A tryptophan in a surface loop, surrounded by aspartates and glutamates, was the most distinctive residue of this site. The target was a Rieske (2Fe-2S) iron-sulfur domain protein from Actinomycetes, and the binder was a helical, 94-residue minibinder. Structures and outcomes alike were computed rather than measured, with each substitution's effect inferred from a predicted complex.

Target sequence: MSDENETATRQEEDRWVTVASMEDLWEGDLQAVAVDGEEVLLVHLESGELRAYQGTCPHQERTLGDSDLDGDLLVCTGHHWEFDARTGNGLNPMGCKLFTYPVRADGEDIQILLPPPGTPRHYRYTATLEPR

Starting binder sequence: QNRARRELEAVQRRVEEAARRSGDERRFRRIRRRFRRLLDNLPEDGSVAEYIFYIRAYRRALSRAGRRLPALRGFFRGLYKQLYKEQRRLRRLQ

Predicted structure:
């Protein structure tokens, strides 16, 4: 009985999924994509590194897909909240943070490590919410 | 700022030329319309910050065009890189 249930739990594990192509996300650019019913922000830093974050601003959940990216500075267009694009940490105001997905390039494929369905995938700006 | 305007106008001219050479100008309708609107609204005596805003808008349009017209991705990416360089130059002037 116990050994037979191990394969059933595999469906609840994190999984790598292809969400975009390197050909379509150029250095210094960002793109919001829909993944598993959620919005994910992909960032291709000037350094060549990739980042993947929640696609909604923690303030009022406005899409970050229309954000300004200037070097390592990410600015939400709503109330101009500022984030460090390398880390997802809030800069103005400090103390907030973007939910971060592990991200990699596999050839031309941009992949993120996606948690199981139903797992929280964004932070809101409040001290009472615990992100997963 | 005059250099930034000349760069945007040059990029727009290259897109217009590409549209004529394609034999199917309808493929370029969306980016051509977007560029025309952007340039019409660009202040002649705009601030460095205003020009950076417009350059970013042009870059986004080029990126989207590259995704819609993959056969022309290299062409659009070249223009994108040209404008990204100009944006960085303007940033240093602030």
């Amino acid at each position: 009985m116990s050994d037979e249930n191990e394969t059933a739990t595999r469906q609840e594990e994190d999984r790598w999924v292809t969400v975009a192509s390197m050909e379509d996300l150029w250095e210094g650019d960002l793109q919001a994509v829909a993944v598993d019913g959620e919005e994910v922000l992909l960032v291709h830093l000037e350094s060549g590194e990739l980042r993947a974050y929640q696609g909604t601003c923690p303030h009022q959940e406005r899409t970050l897909g229309d954000s300004d990216l200037d070097g390592d500075l990410l600015v939400c267009t709503g109330h101009h909240w500022e984030f460090d694009a390398r880390t997802g940490n809030g800069l103005n105001p400090m103390g907030c943070k973007l939910f971060t997905y592990p991200v990699r390039a596999d050839g031309e494929d941009i992949q993120i490590l996606l948690p199981p369905p139903g797992t929280p995938r964004h932070y809101r700006y409040t001290a009472t919410l615990e992100p997963r | 700022q005059n250099r930034a305007r000349r760069e945007l106008e040059a990029v727009q001219r290259r897109v217009e030329e590409a549209a004529r050479r394609s034999g199917d100008e309808r493929r370029f309708r969306r980016i051509r319309r977007r560029f025309r609107r952007l340039l019409d609204n660009l202040p002649e005596d705009g601030s460095v910050a205003e020009y950076i805003f417009y350059i970013r808008a042009y870059r986004r349009a080029l990126s989207r065009a590259g995704r819609r017209l993959p056969a022309l991705r290299g062409f659009f990416r070249g223009l994108y890189k040209q404008l990204y360089k100009e944006q960085r130059r303007l940033r240093r002037l602030q």

The binder faced the tryptophan, W26, with helices 3 and 4. From helix 3, R56 paired with the target's D68, S63 touched W26 and hydrogen-bonded to D29, and R59 and R67 bonded to the backbone of G28 and D24, respectively. From helix 4, R77 and Y80 rested on W26, Y84 lay against E46, and R73 and R91 formed salt bridges with E23 and D70. All substitutions below were in the binder, each made on the running best, initially the starting design.

The F76->A candidate, modelled with the target, was seemingly a weaker binder. F76, in helix 4, only grazed the target's W26, and alanine did the same, so the contacts did not explain the drop. The ring may have supported the binder's own helix packing.

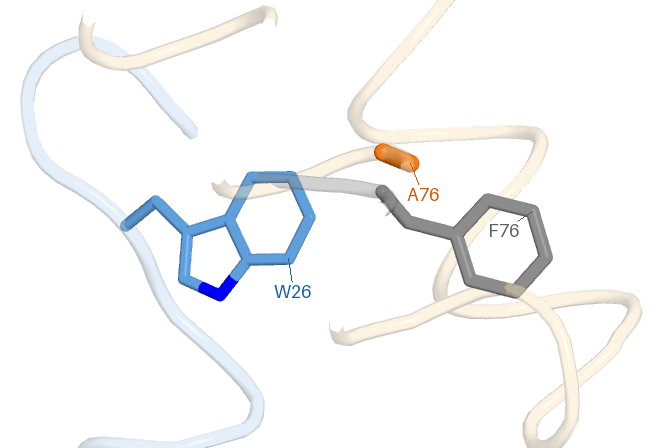
F76->A beside the target's W26, with the old side chain gray, the new one orange and target residues blue. Throughout, dashed lines are the polar contacts of just the one model drawn; the description keeps to bonds found in a majority of the models.

With R77->N + Y80->F, predicted target engagement fell far below the running best. Both helix 4 residues had lain against the target's W26, and the binder's Y80 had also hydrogen-bonded to the backbone of E27. The candidate could not be placed reliably on the target. Asparagine is short and uncharged, while phenylalanine lacks the hydroxyl, so either change could have mattered.

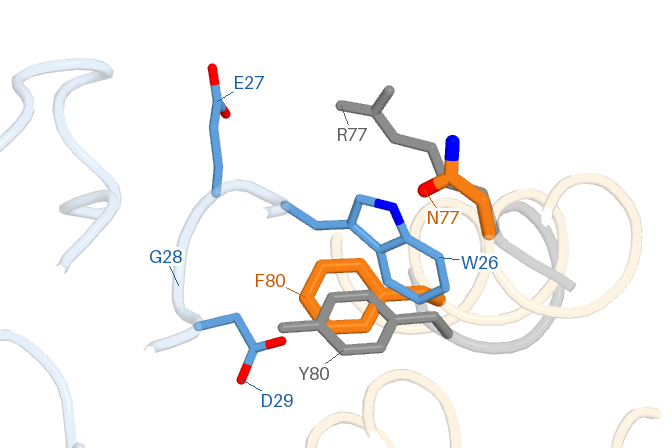
R77->N + Y80->F near the target's W26, E27, G28 and D29.

The R88->Y candidate was predicted to underperform the running best by a wide margin. R88, in helix 4, had no consistent partner on the target, yet its replacement left the binding mode uncertain. The contacts offered no explanation, though losing a positive charge near the target's E46 was a possible cause.

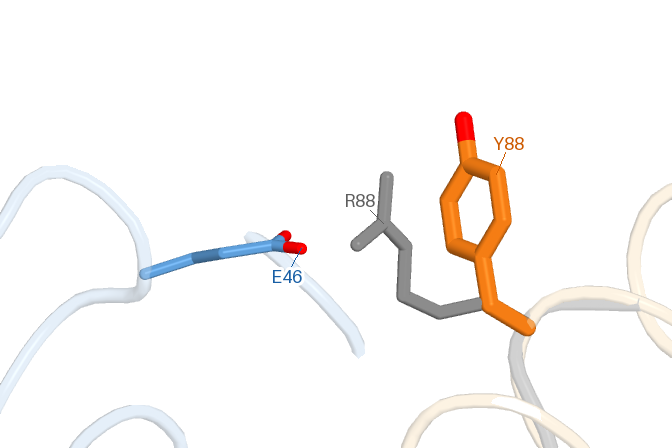
R88->Y overlaid on the earlier pose, near the target's E46.

When Y80->K + Y84->H was introduced, the computed verdict was severe impairment. These tyrosines, a turn apart in helix 4, had covered the target's W26 and E46, respectively, and no dependable arrangement emerged without them. Lysine added positive charge, but presumably could not reproduce the flat ring and hydroxyl of Y80. The histidine's share of the loss was unknown.

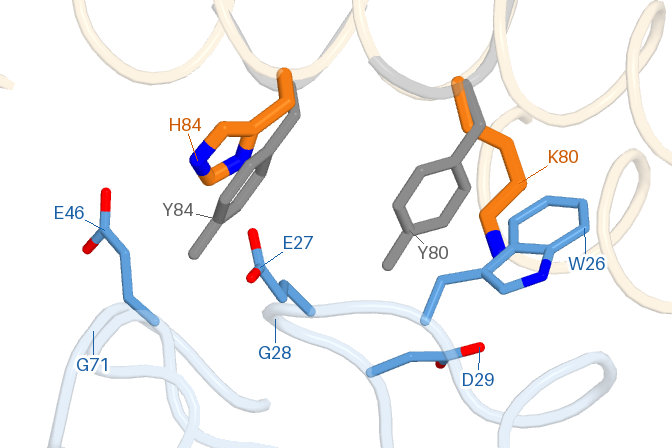
Y80->K + Y84->H overlaid on the earlier pose, with the target's W26, E27, G28, D29, E46 and G71.

The R56->Y + R91->N candidate looked like a much weaker binder in the model. The arginines, in helices 3 and 4, had formed salt bridges with the target's strand residues D68 and D70. Both replacements were neutral, and the prediction no longer settled on a position for the binder. That suggested this acidic strand needed positive partners, without showing which mattered more.

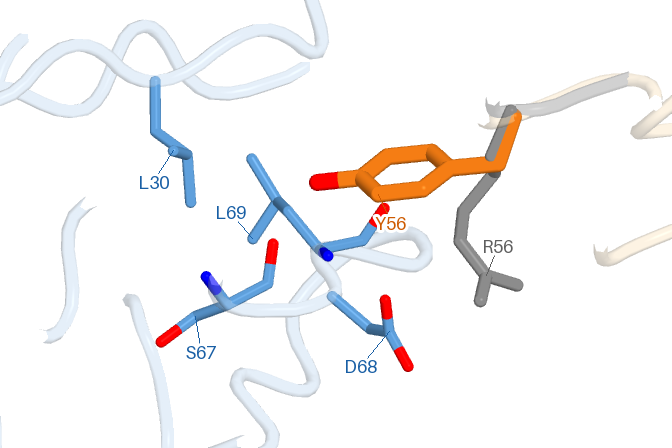
R56->Y overlaid on the earlier pose, with the target's L30, S67, D68 and L69.

For L62->Q + Y84->F, modelled engagement was sharply reduced, and the docking was unreliable. L62, in helix 3, had only brushed the target's W26, while Y84 had rested on E46. Glutamine might have disturbed hydrophobic packing within the binder, and phenylalanine removed a hydroxyl near a carboxylate, but the two effects could not be separated.

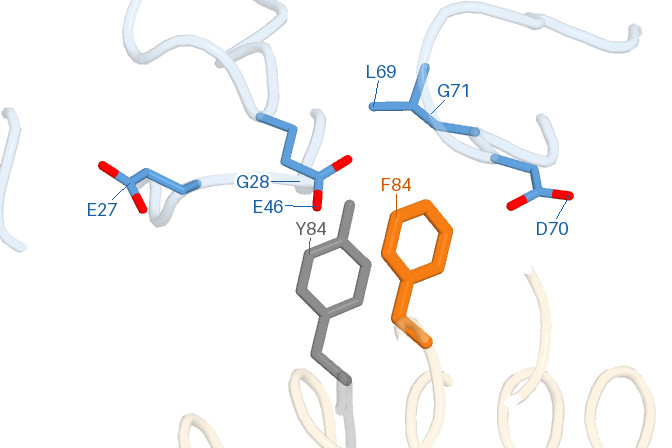
Y84->F overlaid on the earlier pose, with the target's E27, G28, E46, L69, D70 and G71.

R73->F was computed to perform far worse than the running best. The helix 4 arginine had lain along the target's E23 and formed a salt bridge with it, whereas the phenylalanine candidate had no trustworthy placement. As a lone substitution, this was good evidence that the acidic helix carrying E23 and D24 favored a positive neighbor over a hydrophobic ring.

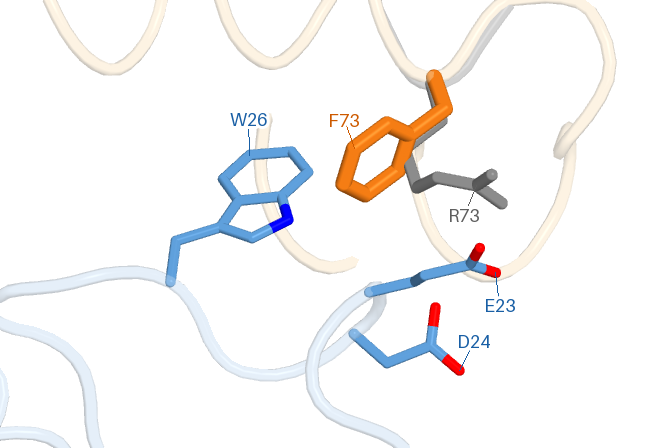
R73->F overlaid on the earlier pose, with the target's E23, D24 and W26.

Introducing R67->I + R77->D brought a large predicted impairment. R67, in helix 3, had bonded to the target's D24 backbone and leaned on D24 and Q31, while R77 had covered W26. No clear binding mode survived. Isoleucine cannot make a side-chain hydrogen bond, and aspartate brought negative charge toward an acidic surface, so both were plausible culprits.

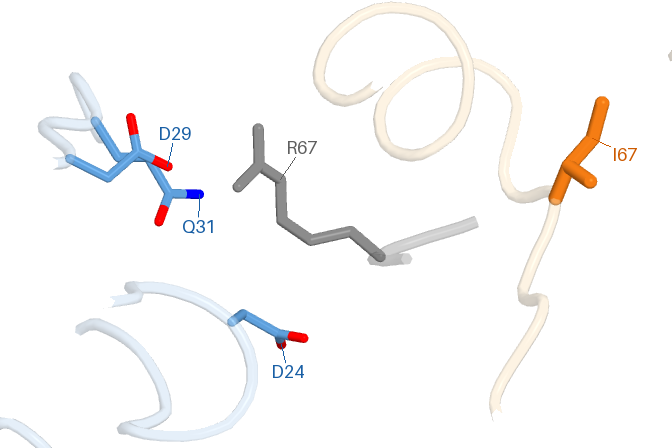
R67->I overlaid on the earlier pose, with the target's D24, D29 and Q31.

The R56->Q candidate was, by prediction, a far weaker binder, with no well-defined position on the target. This time the salt bridge to the target's D68 was removed on its own. Glutamine can still donate hydrogen bonds, so the result implied that arginine's charge or reach was what counted.

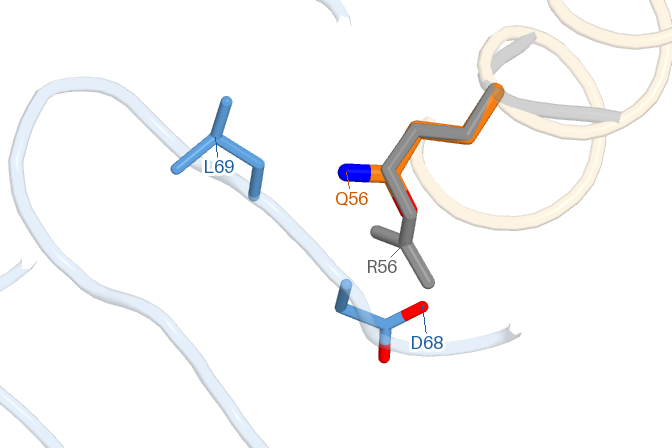
R56->Q overlaid on the earlier pose, with the target's D68 and L69.

With L8->M + R77->K, predicted engagement improved over the running best. Position 8, in helix 1, made no lasting target contact as either residue. Lysine lay on the target's W26 as arginine had, keeping the length and positive charge that suit an indole face, and the binder's R60 gained a hydrogen bond to the backbone of the target's D66. Neither substitution could be credited alone, and both were carried forward in the new running best.

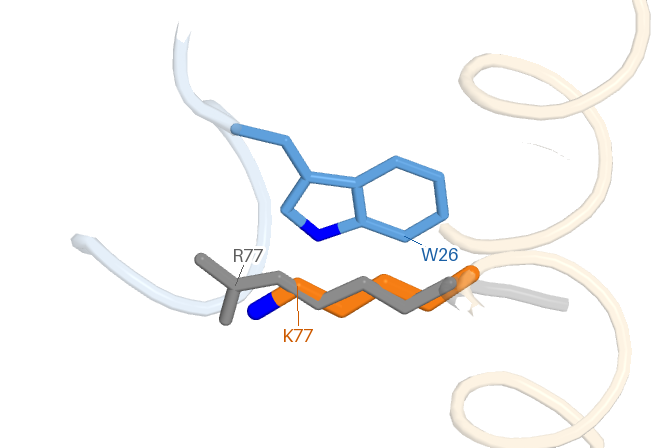
R77->K beside the target's W26.

Y80->Q was predicted to fall well short of the running best. In that design, Y80 lay against the target's W26 and D29 and hydrogen-bonded to the backbone of E27 and G28. With glutamine, the complex became too uncertain to read contacts from. A polar tip was apparently no substitute for a rigid ring that both covered the tryptophan and positioned a hydroxyl.

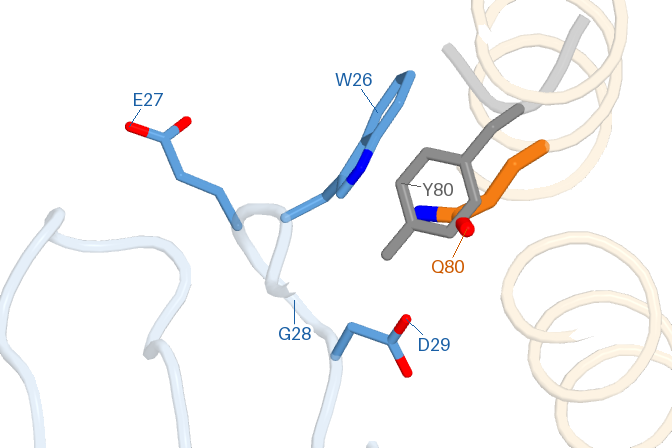
Y80->Q with the target's W26, E27, G28 and D29.

Once L62->W was introduced, the modelled verdict was major impairment, without a credible docking. The leucine had made only glancing contact with the target's W26, which hardly accounted for the loss. A bulky indole may have crowded the binder's helices, a reading consistent with the earlier glutamine candidate if this position was mainly structural.

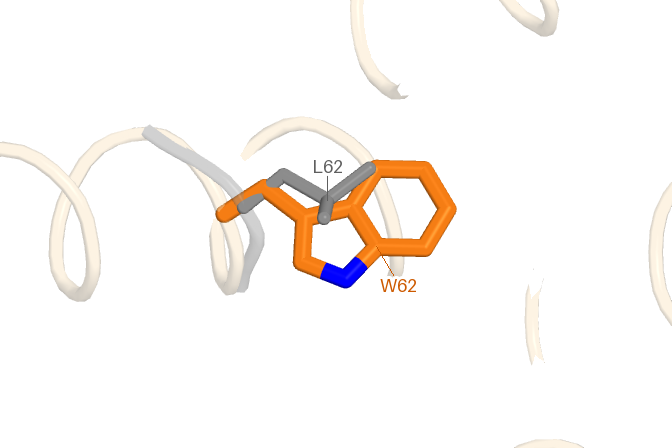
L62->W overlaid on the earlier pose, with no target residue close enough to be drawn.

The R73->E + Y80->L candidate appeared in the model to bind much more weakly, and its placement was unresolved. R73 had been bridging to the target's E23 and D24, which glutamate would be expected to repel. Leucine at position 80 kept some hydrophobic bulk for W26 but could not bond to the neighboring backbone. Either change might have sufficed.

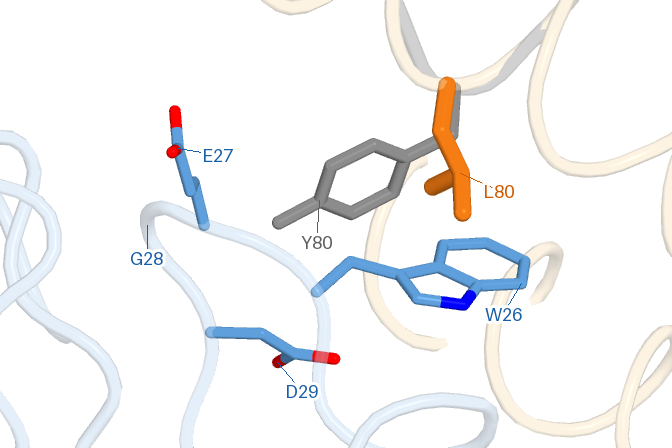
Y80->L overlaid on the earlier pose, with the target's W26, E27, G28 and D29.

For Y84->L, computed engagement rose far above the running best. The tyrosine had pressed against the target's G28 and E46 and hydrogen-bonded to E46, whereas leucine only skimmed E27 and E46. Further along helix 4, the binder's Q87 gained a hydrogen bond to D70 and R88 settled against E46, although R60 lost its bond to the D66 backbone.

The smaller side chain may have let this end of the helix sit better against the target's acids. The earlier histidine and phenylalanine candidates did not contradict that, since both kept a ring and came with another substitution. Y84->L was retained in the running best.

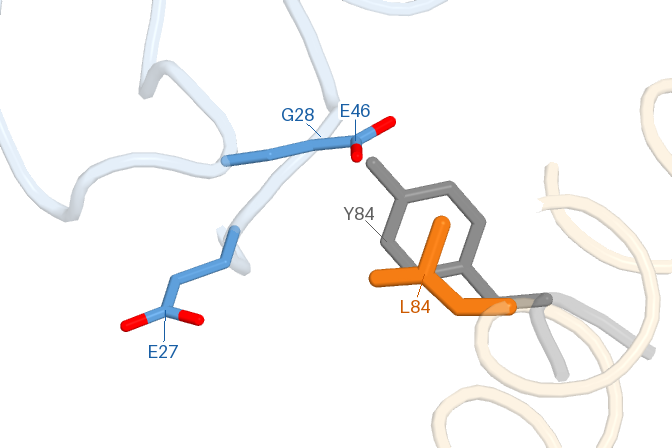
Y84->L with the target's E27, G28 and E46.

R56->E + Y80->A was predicted to trail the running best badly, and yielded no convincing complex. R56 by then formed salt bridges with the target's D68 and D70, so glutamate put like charges together. Alanine removed the ring that had lain on W26 and E27, along with the bond to the E27 backbone. Both changes hit positions already shown to be sensitive on their own.

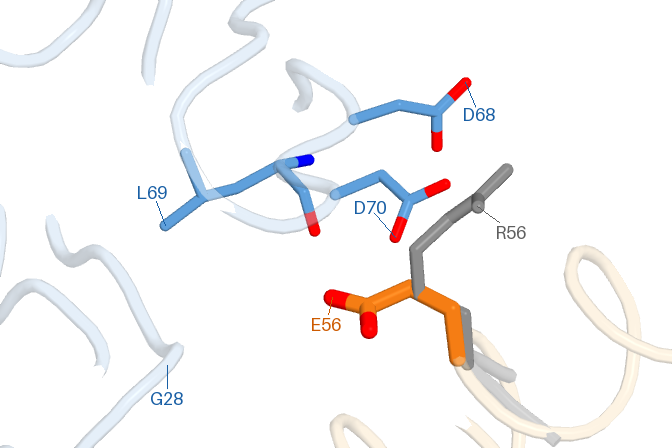
R56->E overlaid on the earlier pose, with the target's G28, D68, L69 and D70.

Introducing R29->A + G66->A left predicted binding essentially unchanged. The binder's position 29, in helix 2, had no regular target contact before or after. In helix 3, alanine packed against the target's W26 where glycine had scarcely reached it. The binder's R64 also gained a salt bridge to the target's D29, while R73 lost contact with W26. These shifts may have offset one another, and the pair was not kept.

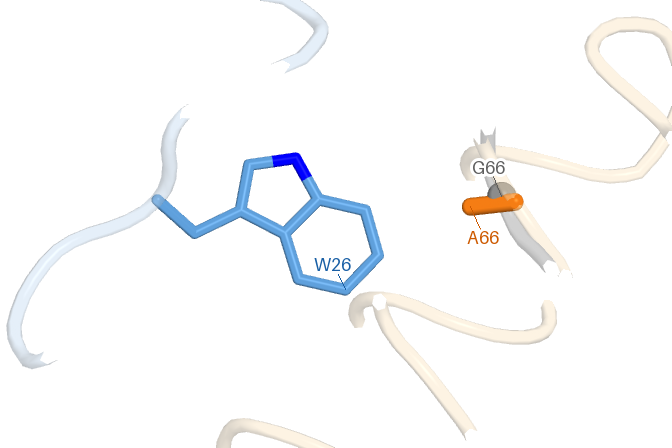
G66->A beside the target's W26.

The K77->R + Y80->F candidate was seemingly a weaker binder than the running best when modelled. Both new residues still lay on the target's W26, but phenylalanine lost the bond to the E27 backbone and touched D29 instead of E27. The binder's R60 picked up contact with the target's D66, while R88 came away from E46. The missing hydroxyl was a plausible cause, though the return to arginine could also have contributed.

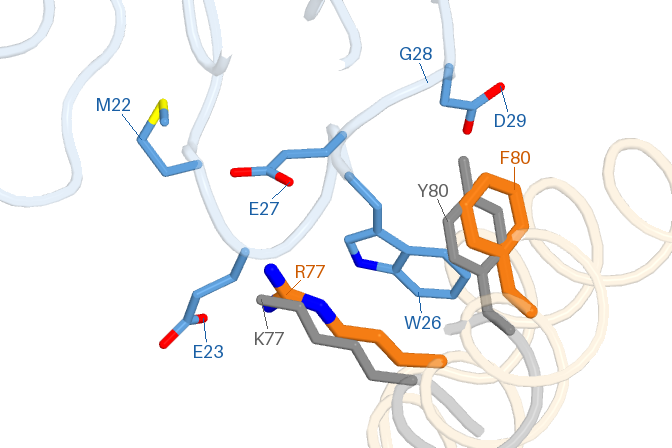
K77->R + Y80->F with the target's M22, E23, W26, E27, G28 and D29.

The best design overall carried L8->M + R77->K + Y84->L. It was predicted to bind far better than the start, and its interface was modelled with confidence.

Final binder sequence: QNRARREMEAVQRRVEEAARRSGDERRFRRIRRRFRRLLDNLPEDGSVAEYIFYIRAYRRALSRAGRRLPALRGFFKGLYKQLLKEQRRLRRLQ

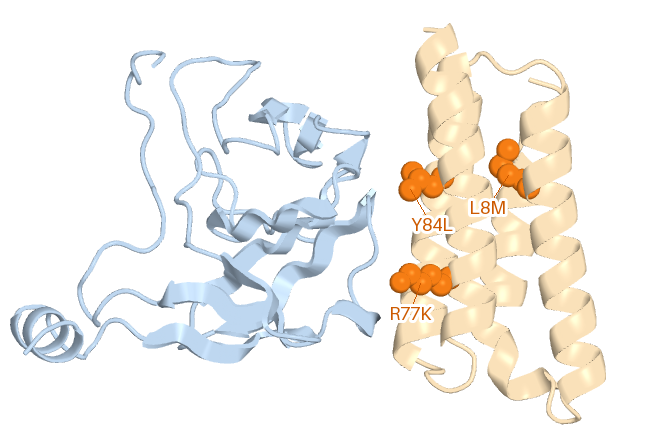
The final complex, with the target pale blue, the binder pale orange and the side chains changed from the start as orange spheres.

Taken together, the predictions favored a binder that covered the target's W26 and met the surrounding acids with long, positive side chains. At the tryptophan, they favored tyrosine at binder position 80, which also bonded to the E27 backbone, and a basic residue at 77, lysine in the best design. Among the charge pairs, the clearest evidence was for R56 against D68 and D70, and R73 against E23 and D24. R88 also resisted replacement, and ended up paired with E46.

The final model drew further support from the binder's R91 at E46 and D70, Q87 at D70, R60 and S63 at D29, and R59 and R67 along the target backbone, though none was tested alone. At position 84, the predictions preferred leucine to tyrosine despite its lighter contact. They argued against neutralizing or reversing the key positive charges, replacing Y80, shrinking F76 or enlarging L62, even though those last two hardly met the target.